# Side-chain replacements in a minibinder against an N-acetyltransferase domain-containing protein

Target, an N-acetyltransferase domain-containing protein (possibly one domain of it): MTTPIFETENLYLYPLKSIDSDQIQITFPQWEIVRYLAATFPWPYPSDGAYQYLNNIALPRSEEGKAWFWTIRHKKESNIIIGMISLSDQQDDNRGFWLTPKWQGNGYMTEASMIVTDFWFNTLNKSVLRVPKAKINFASKKISENSGMRLIATSKKQYIAGELDTELWEITKEEWNKKHPI

Starting binder, 63 residues: SEKDFKGISPEQLRRITSHFIGLKGQGLSEEESRRKFEKIAETFGFSPEDAESLRKLLAAVFN

The two are predicted to dock like this:
């Protein structure tokens, strides 16, 4: 299934393209964005980090039909990438996102996560969605809570910010469709 | 340095210059990098003064 374009009330979600690495390299490497990402992300961020990630990881996995990546654009400034949201067909880490600090706190990531999560369950026909998150990443936790996800496990993991308590959250297709009926 | 820029923060300047250093390391020509810069300047809405200052700084990176 190719990555579709989505439109929400305030946002465009455009499929990730190789040319997007220019803006991502300039925008993504900010501490407020990266501190709760897995320590497997390089930090300090390399000067070609976005190019390498898009061309060697994200776009190849998308072409294989194992991942779906969107750039997030506000309708008022749709040429500017303000964040990303992704889905991955892998164990225990199925949805990731980031948003630039200027655009946080407005409900936009909730808006984006709702439409892509519905795509995961009702177009891709997946049975479960699981997301790990640092316990102190309260903004990410709130998005999981508001969508109806359940905390199913705790652990410790390495993030760019260091070793942090980690929560694994889950929702099933049946739970999603009950809470978010068509 | 960011002293010559009115609408580009020091951190944004560092990220832009890092990106264009990376493009040189990837083998992009000065002409290709200049085209990418003009698109970036248009997208982020840099003032004509800030864009010109940054062009000069980036030309030194490629020369």
């Amino acid at each position: 299934m190719t990555t579709p374009i989505f439109e929400t009330e305030n946002l465009y979600l455009y499929p990730l393209k190789s040319i997007d690495s220019d803006q991502i390299q300039i925008t993504f490497p900010q501490w407020e964005i990266v501190r709760y990402l897995a320590a497997t992300f390089p930090w300090p961020y390399p000067s070609d980090g976005a190019y390498q990630y898009l061309n060697n990881i994200a776009l190849p996995r998308s072409e294989e039909g194992k991942a779906w990546f969107w750039t997030i654009r506000h309708k008022k400034e749709s040429n500017i990438i303000i964040g990303m949201i992704s889905l991955s067909d892998q164990q225990d880490d199925n949805r990731g996102f980031w948003l630039t600090p200027k655009w946080q706190g407005n409900g936009y990531m909730t808006e984006a996560s709702m439409i892509v999560t519905d795509f995961w369950f009702n177009t891709l026909n997946k049975s479960v969605l699981r997301v790990p998150k640092a316990k102190i990443n309260f903004a990410s936790k709130k998005i999981s809570e508001n969508s109806g996800m359940r905390l199913i496990a705790t652990s410790k993991k390495q993030y760019i910010a260091g070793e942090l308590d980690t929560e694994l959250w889950e929702i099933t297709k049946e739970e999603w469709n009950k809470k978010h009926p068509i | 340095s960011e002293k010559d820029f009115k609408g580009i923060s020091p951190e944004q300047l560092r990220r832009i210059t890092s990106h264009f250093i990376g493009l040189k390391g990837q083998g992009l020509s000065e002409e290709e990098s200049r085209r990418k810069f003009e698109k970036i300047a248009e997208t982020f809405g840099f003032s004509p003064e800030d864009a010109e200052s940054l062009r000069k700084l980036l030309a030194a990176v490629f020369n």

The site centred on a helical stretch of the target carrying Asp22, Gln23, Gln25 and Ile26, bordered by loops. From the binder's first helix, Arg15, Ile16 and His19 gathered around target Ile26, and His19 hydrogen-bonded to target Asp22. From its second helix, Lys36 formed a salt bridge with that aspartate, Ile40 and Phe44 met target Ile26, and Thr43 rested against target Asn79 and Ile80.

All structures and binding effects described here were computed, not measured. Each step started from the parent sequence, the best design up to that point. Residues belong to the binder unless marked as the target's.

## Step 1: His19Lys/Gly22His

His19Lys/Gly22His ranked far worse than the starting binder. His19 had lain against target Asp22, Gln25 and Ile26, while Gly22 had grazed target Ser47. The variant could not be placed reliably, so either losing the ring or crowding position 22 may have been responsible.

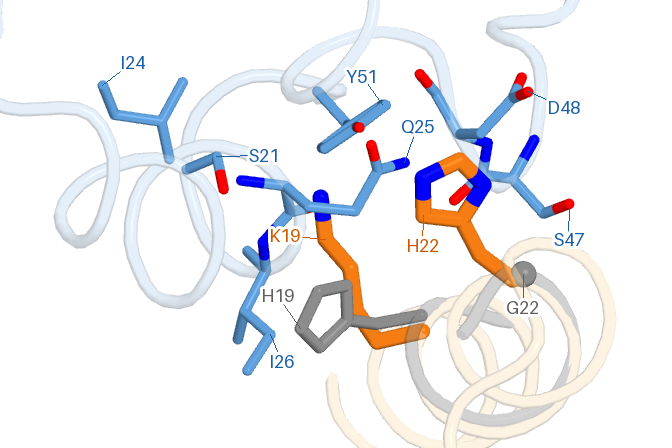
His19Lys/Gly22His overlaid on the parent's pose near target Gln25, Ile26 and Ser47, with old side chains gray, new ones orange and target residues blue. Only one of the repeated predictions is pictured each time, with dashes for its possible hydrogen bonds; the text counts only contacts that most of the models share.

## Step 2: Lys36Arg

Lys36Arg was predicted to be beneficial and entered the parent sequence. Arginine kept the salt bridge to target Asp22, though not lysine's packing against it. Its guanidinium group may pair with the carboxylate in a better geometry, but the contacts alone did not explain the gain.

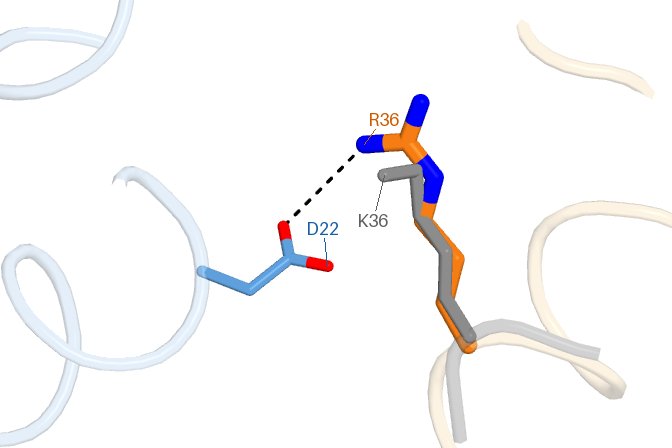
Lys36Arg beside target Asp22.

## Step 3: His19Trp/Thr43Glu

With His19Trp/Thr43Glu, predicted binding was much weaker, and the parent sequence stood. The pair enlarged the ring beside target Asp22 and put a charge where threonine had met target Asn79 and Ile80. No dependable pose emerged, and the two effects could not be separated.

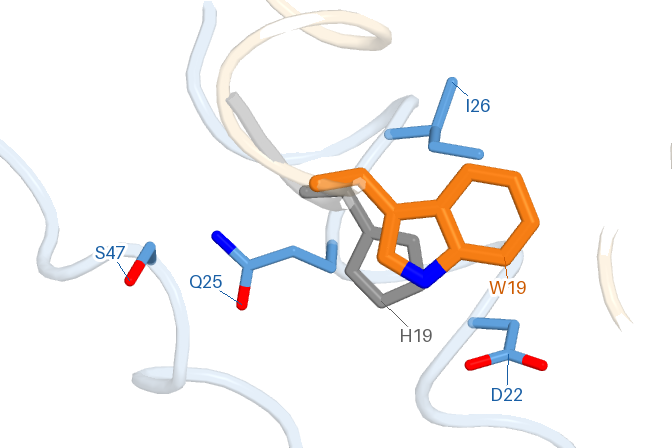
His19Trp overlaid on the parent's pose near target Asp22, Gln25 and Ile26.

## Step 4: Ile40Lys/Thr43His

Ile40Lys/Thr43His was predicted to be strongly deleterious. In the parent, Ile40 packed against target Asp22, Gln23 and Ile26. The variant sat differently, with Lys40 just brushing target Asn122 and His43 lacking a consistent partner. Burying a charge in isoleucine's place may have disfavored the original arrangement.

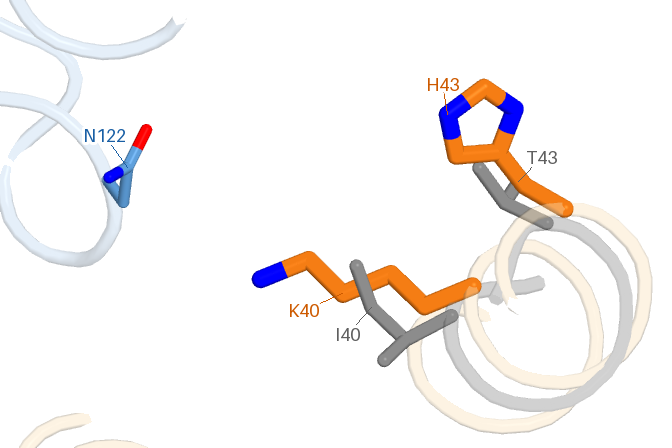
Ile40Lys/Thr43His near target Asn122, with the parent overlaid on the new pose.

## Step 5: Phe20Tyr

The modelled interaction got much weaker with Phe20Tyr. Phe20 had made no persistent contact with the target, and the variant's placement was uncertain, so contacts offered no explanation. The added hydroxyl might have disturbed the binder's own packing.

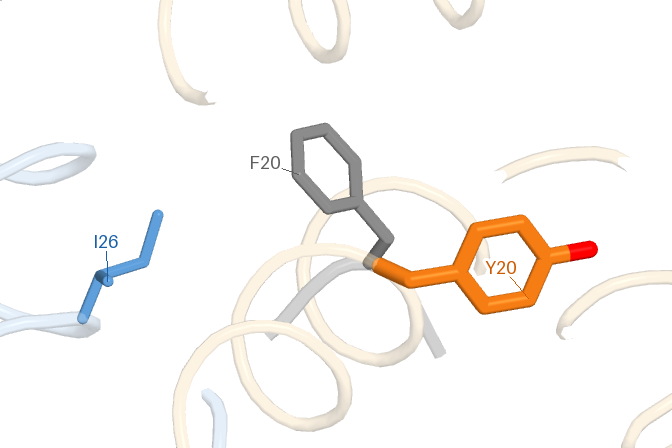
Phe20Tyr overlaid on the parent's pose, with target Ile26.

## Step 6: His19Arg

His19Arg ranked far below the parent sequence and gave no trustworthy complex. Although arginine could in principle pair with target Asp22, a long, charged chain seemed a poor substitute for a ring that both hydrogen-bonded there and fitted against target Gln25 and Ile26.

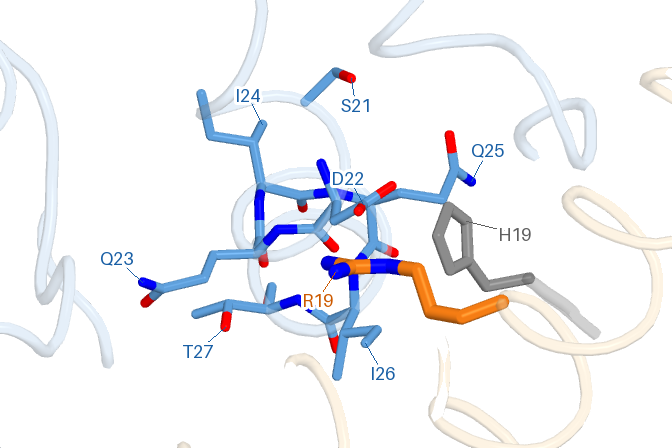
His19Arg overlaid on the parent's pose among target Asp22, Gln25 and Ile26.

## Step 7: Arg15Val

Predicted binding fell sharply with Arg15Val. Arginine had hydrogen-bonded to the backbone of target Ile26 and lain along that residue and target Pro29 and Gln30. Valine, short and without a side-chain donor, kept only the packing against target Ile26, which probably accounted for the loss.

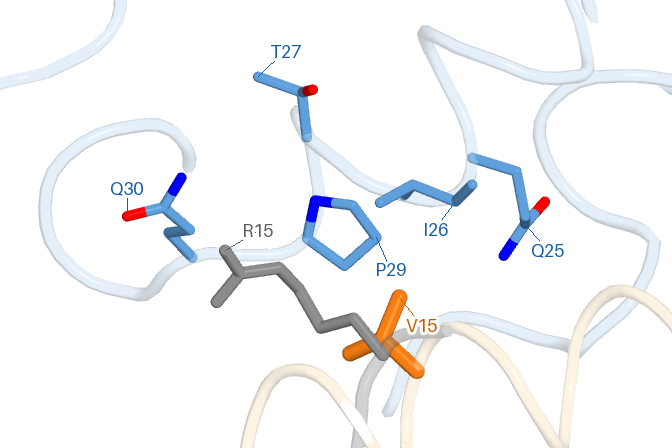
Arg15Val beside target Ile26, Pro29 and Gln30.

## Step 8: Gln26Thr/Phe44Lys

Gln26Thr/Phe44Lys ranked far worse. In the parent, Gln26 touched target Asp48, and Phe44 covered target Ile26 and Ile80. A charge between two isoleucines would plausibly be costly, but the variant had no credible pose, and shortening position 26 may also have mattered.

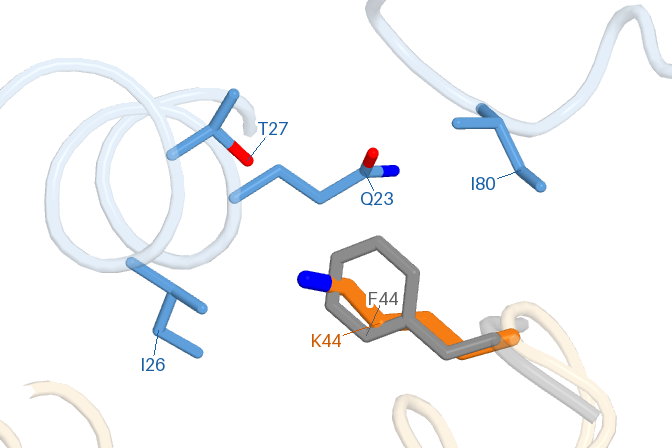
Phe44Lys overlaid on the parent's pose near target Ile26 and Ile80.

## Step 9: Arg15Met

Arg15Met was predicted to be highly deleterious. Methionine reached target Pro29 but lost the backbone hydrogen bond and the packing against target Ile26 and Gln30. Together with the valine result, this suggested that the position needed arginine's polar tip as well as its length.

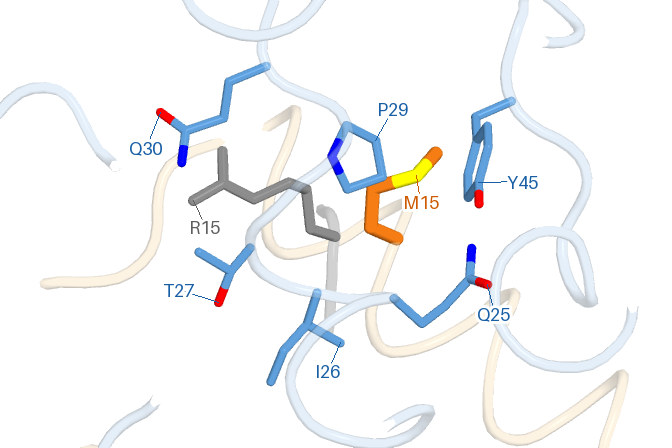
Arg15Met beside target Ile26, Pro29 and Gln30.

## Step 10: Arg36Asn/Ile40Thr

Arg36Asn/Ile40Thr greatly weakened the modelled interaction and left the binder's position unresolved. Neutral asparagine could not reproduce the salt bridge to target Asp22, and threonine offered less nonpolar surface to target Ile26. Either change could have caused the decline.

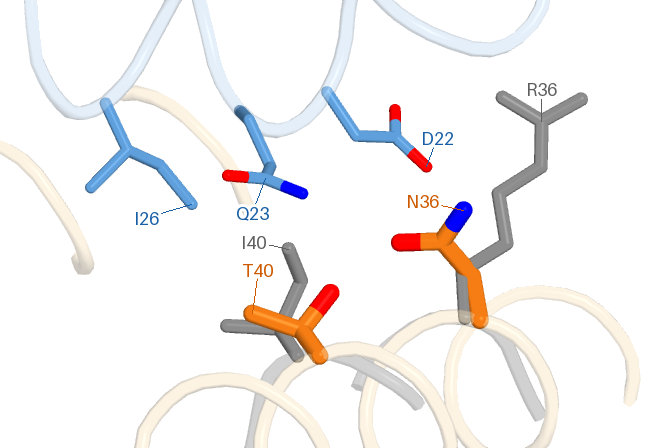
Arg36Asn/Ile40Thr overlaid on the parent's pose near target Asp22, Gln23 and Ile26.

## Step 11: His19Phe/Arg36Val

For His19Phe/Arg36Val, predicted binding was far weaker. Both original side chains had made polar bonds to target Asp22, which neither replacement could form. Leaving that carboxylate without partners was a likely cost, though no reliable pose was available to confirm it.

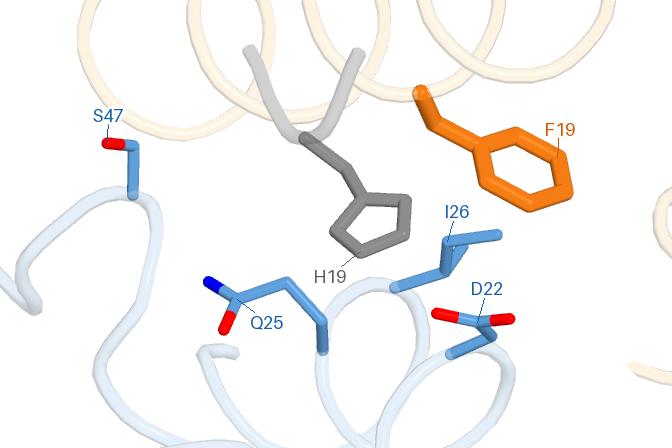
His19Phe near target Asp22, Gln25 and Ile26.

## Step 12: Arg15Val/Gly22Gln

Arg15Val/Gly22Gln ranked much worse, with no well-defined placement. Valine alone had already forfeited the hydrogen bond to target Ile26 in step 7. Glutamine, at a position near target Ser47, did not rescue it, and its own effect remained unknown.

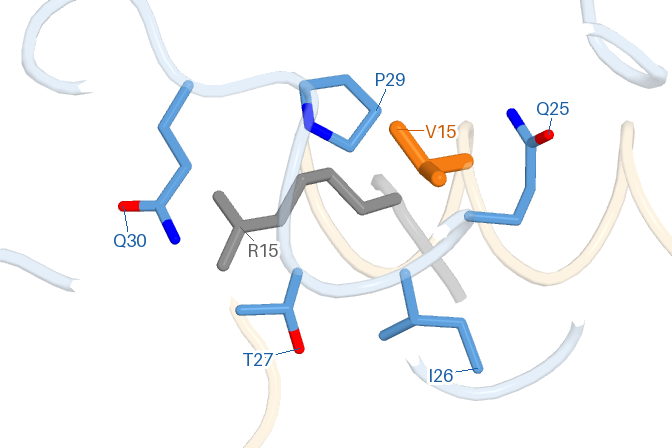
Arg15Val with target Ile26, Pro29 and Gln30.

## Step 13: Ile40Tyr/Thr43Met

The modelled interaction became far weaker with Ile40Tyr/Thr43Met. Tyr40 still met target Asp22 and Ile26 but lost target Gln23, while Met43 kept target Asn79 but lost target Ile80. A new contact between Ser18 and target Ser47 did not compensate. The larger side chains may have fitted this surface less closely.

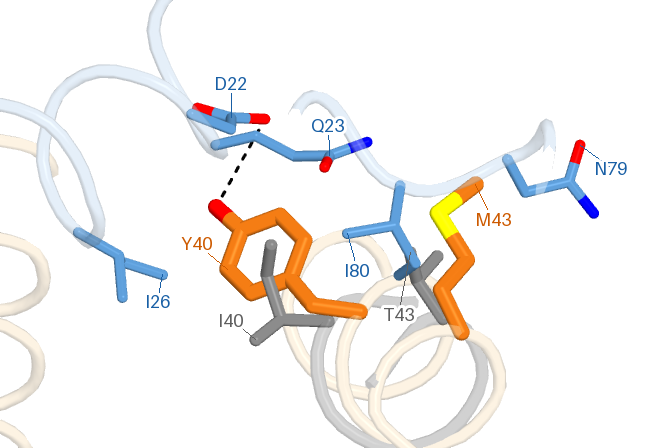
Ile40Tyr/Thr43Met beside target Asp22, Gln23, Ile26, Asn79 and Ile80.

## Step 14: Arg36Met/Thr43Val

Arg36Met/Thr43Val was predicted to be severely deleterious. Methionine removed the charge facing target Asp22, and valine removed a hydroxyl near target Asn79. Losing the salt bridge seemed the likelier cause, but the pose was uncertain and neither replacement was tested alone.

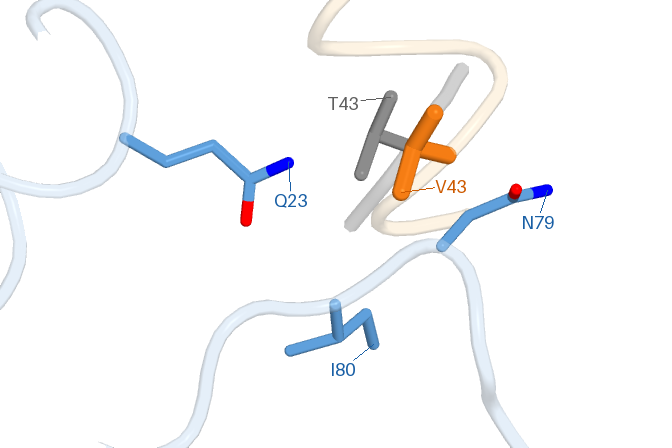
Thr43Val overlaid on the parent's pose near target Gln23, Asn79 and Ile80.

## Step 15: Ile21Glu/Phe44Leu

Ile21Glu/Phe44Leu ranked better, and both replacements were carried forward. Glu21 lightly touched target Ser47, whereas isoleucine had no lasting target contact. Leu44 retained target Ile80, but both it and Ile40 lost contact with target Ile26. These contacts did not explain the improvement. Leucine may have fitted more comfortably, or glutamate may have suited an exposed position.

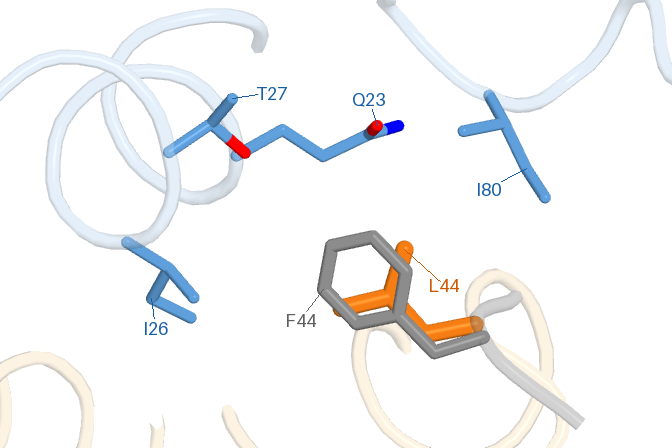
Phe44Leu near target Gln23, Ile26 and Ile80.

## Step 16: His19Trp/Gly25Lys

Predicted binding was stronger with His19Trp/Gly25Lys, which became the parent sequence. Tryptophan, which like histidine has a ring NH, preserved the hydrogen bond to target Asp22 and the packing against target Asp22, Gln25 and Ile26. Where glycine had no regular partner, Lys25 lay against target Asp48 and formed a salt bridge.

That bridge may have helped, but neither replacement was isolated. Tryptophan had also appeared in step 3, so that loss probably reflected Thr43Glu or the different surrounding sequence.

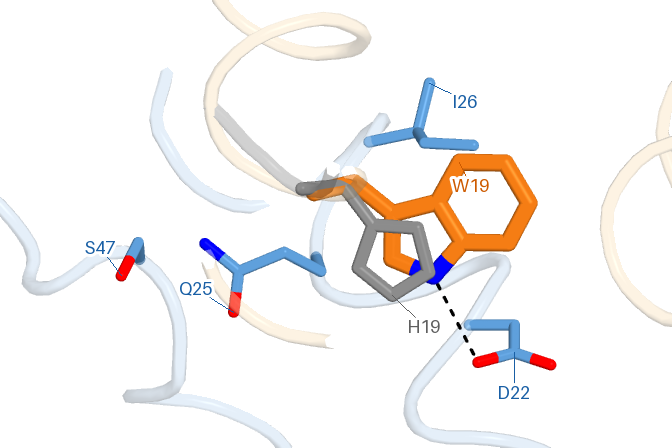
His19Trp beside target Asp22, Gln25 and Ile26.

## Step 17: Trp19Leu/Glu21Leu

Trp19Leu/Glu21Leu ranked far worse and was not kept. Leu19 packed against the same target residues as tryptophan but could not hydrogen-bond to target Asp22. Leu21, like glutamate, only skimmed target Ser47. The missing bond was a plausible cause, although the smaller side chain or the lost charge could have contributed.

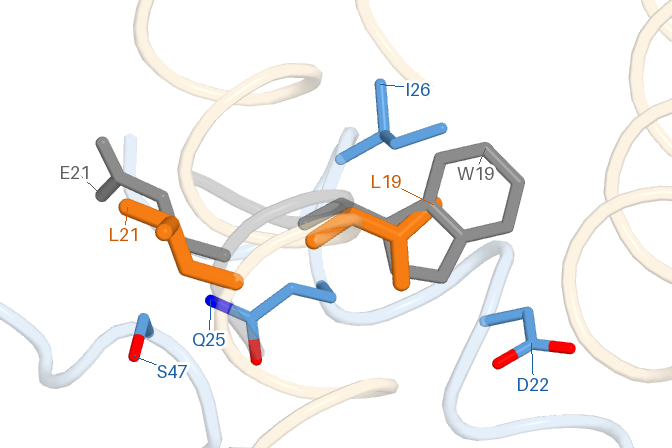
Trp19Leu/Glu21Leu near target Asp22, Gln25, Ile26 and Ser47.

## The resulting design

The best design came from step 16 and carried His19Trp/Ile21Glu/Gly25Lys/Lys36Arg/Phe44Leu. It ranked far better than the start, and its interface was predicted with confidence.

Final sequence: SEKDFKGISPEQLRRITSWFEGLKKQGLSEEESRRRFEKIAETLGFSPEDAESLRKLLAAVFN

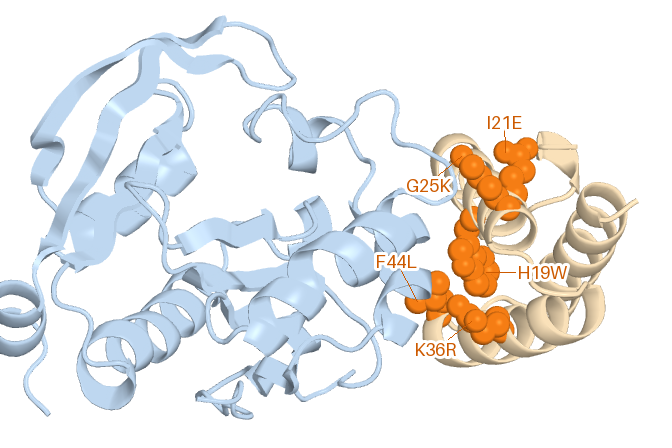
The final complex, with the target pale blue, the binder pale orange and side chains that differ from the start as orange spheres.

## What this target wants from a binder

The predictions favored two polar partners for target Asp22: arginine at position 36 and a hydrogen-bonding ring, histidine or tryptophan, at 19. They also favored arginine at 15, reaching the backbone of target Ile26 and the adjoining loop. Lysine at 25, tested only alongside Trp19, added a salt bridge to target Asp48.

Close packing supported these polar bonds. In the final model, Ile16 and Ile40 both met target Ile26, Leu44 met target Ile80, Thr43 met target Asn79, and Gln26 met target Tyr51.

The predictions disfavored valine or methionine at 15, arginine at 19 and tyrosine at 20. With less certainty, because the replacements came in pairs, they also argued against lysine or purely nonpolar side chains at 19, uncharged ones at 36, lysine at 40 or 44, and the other replacements tried for Ile40 and Thr43.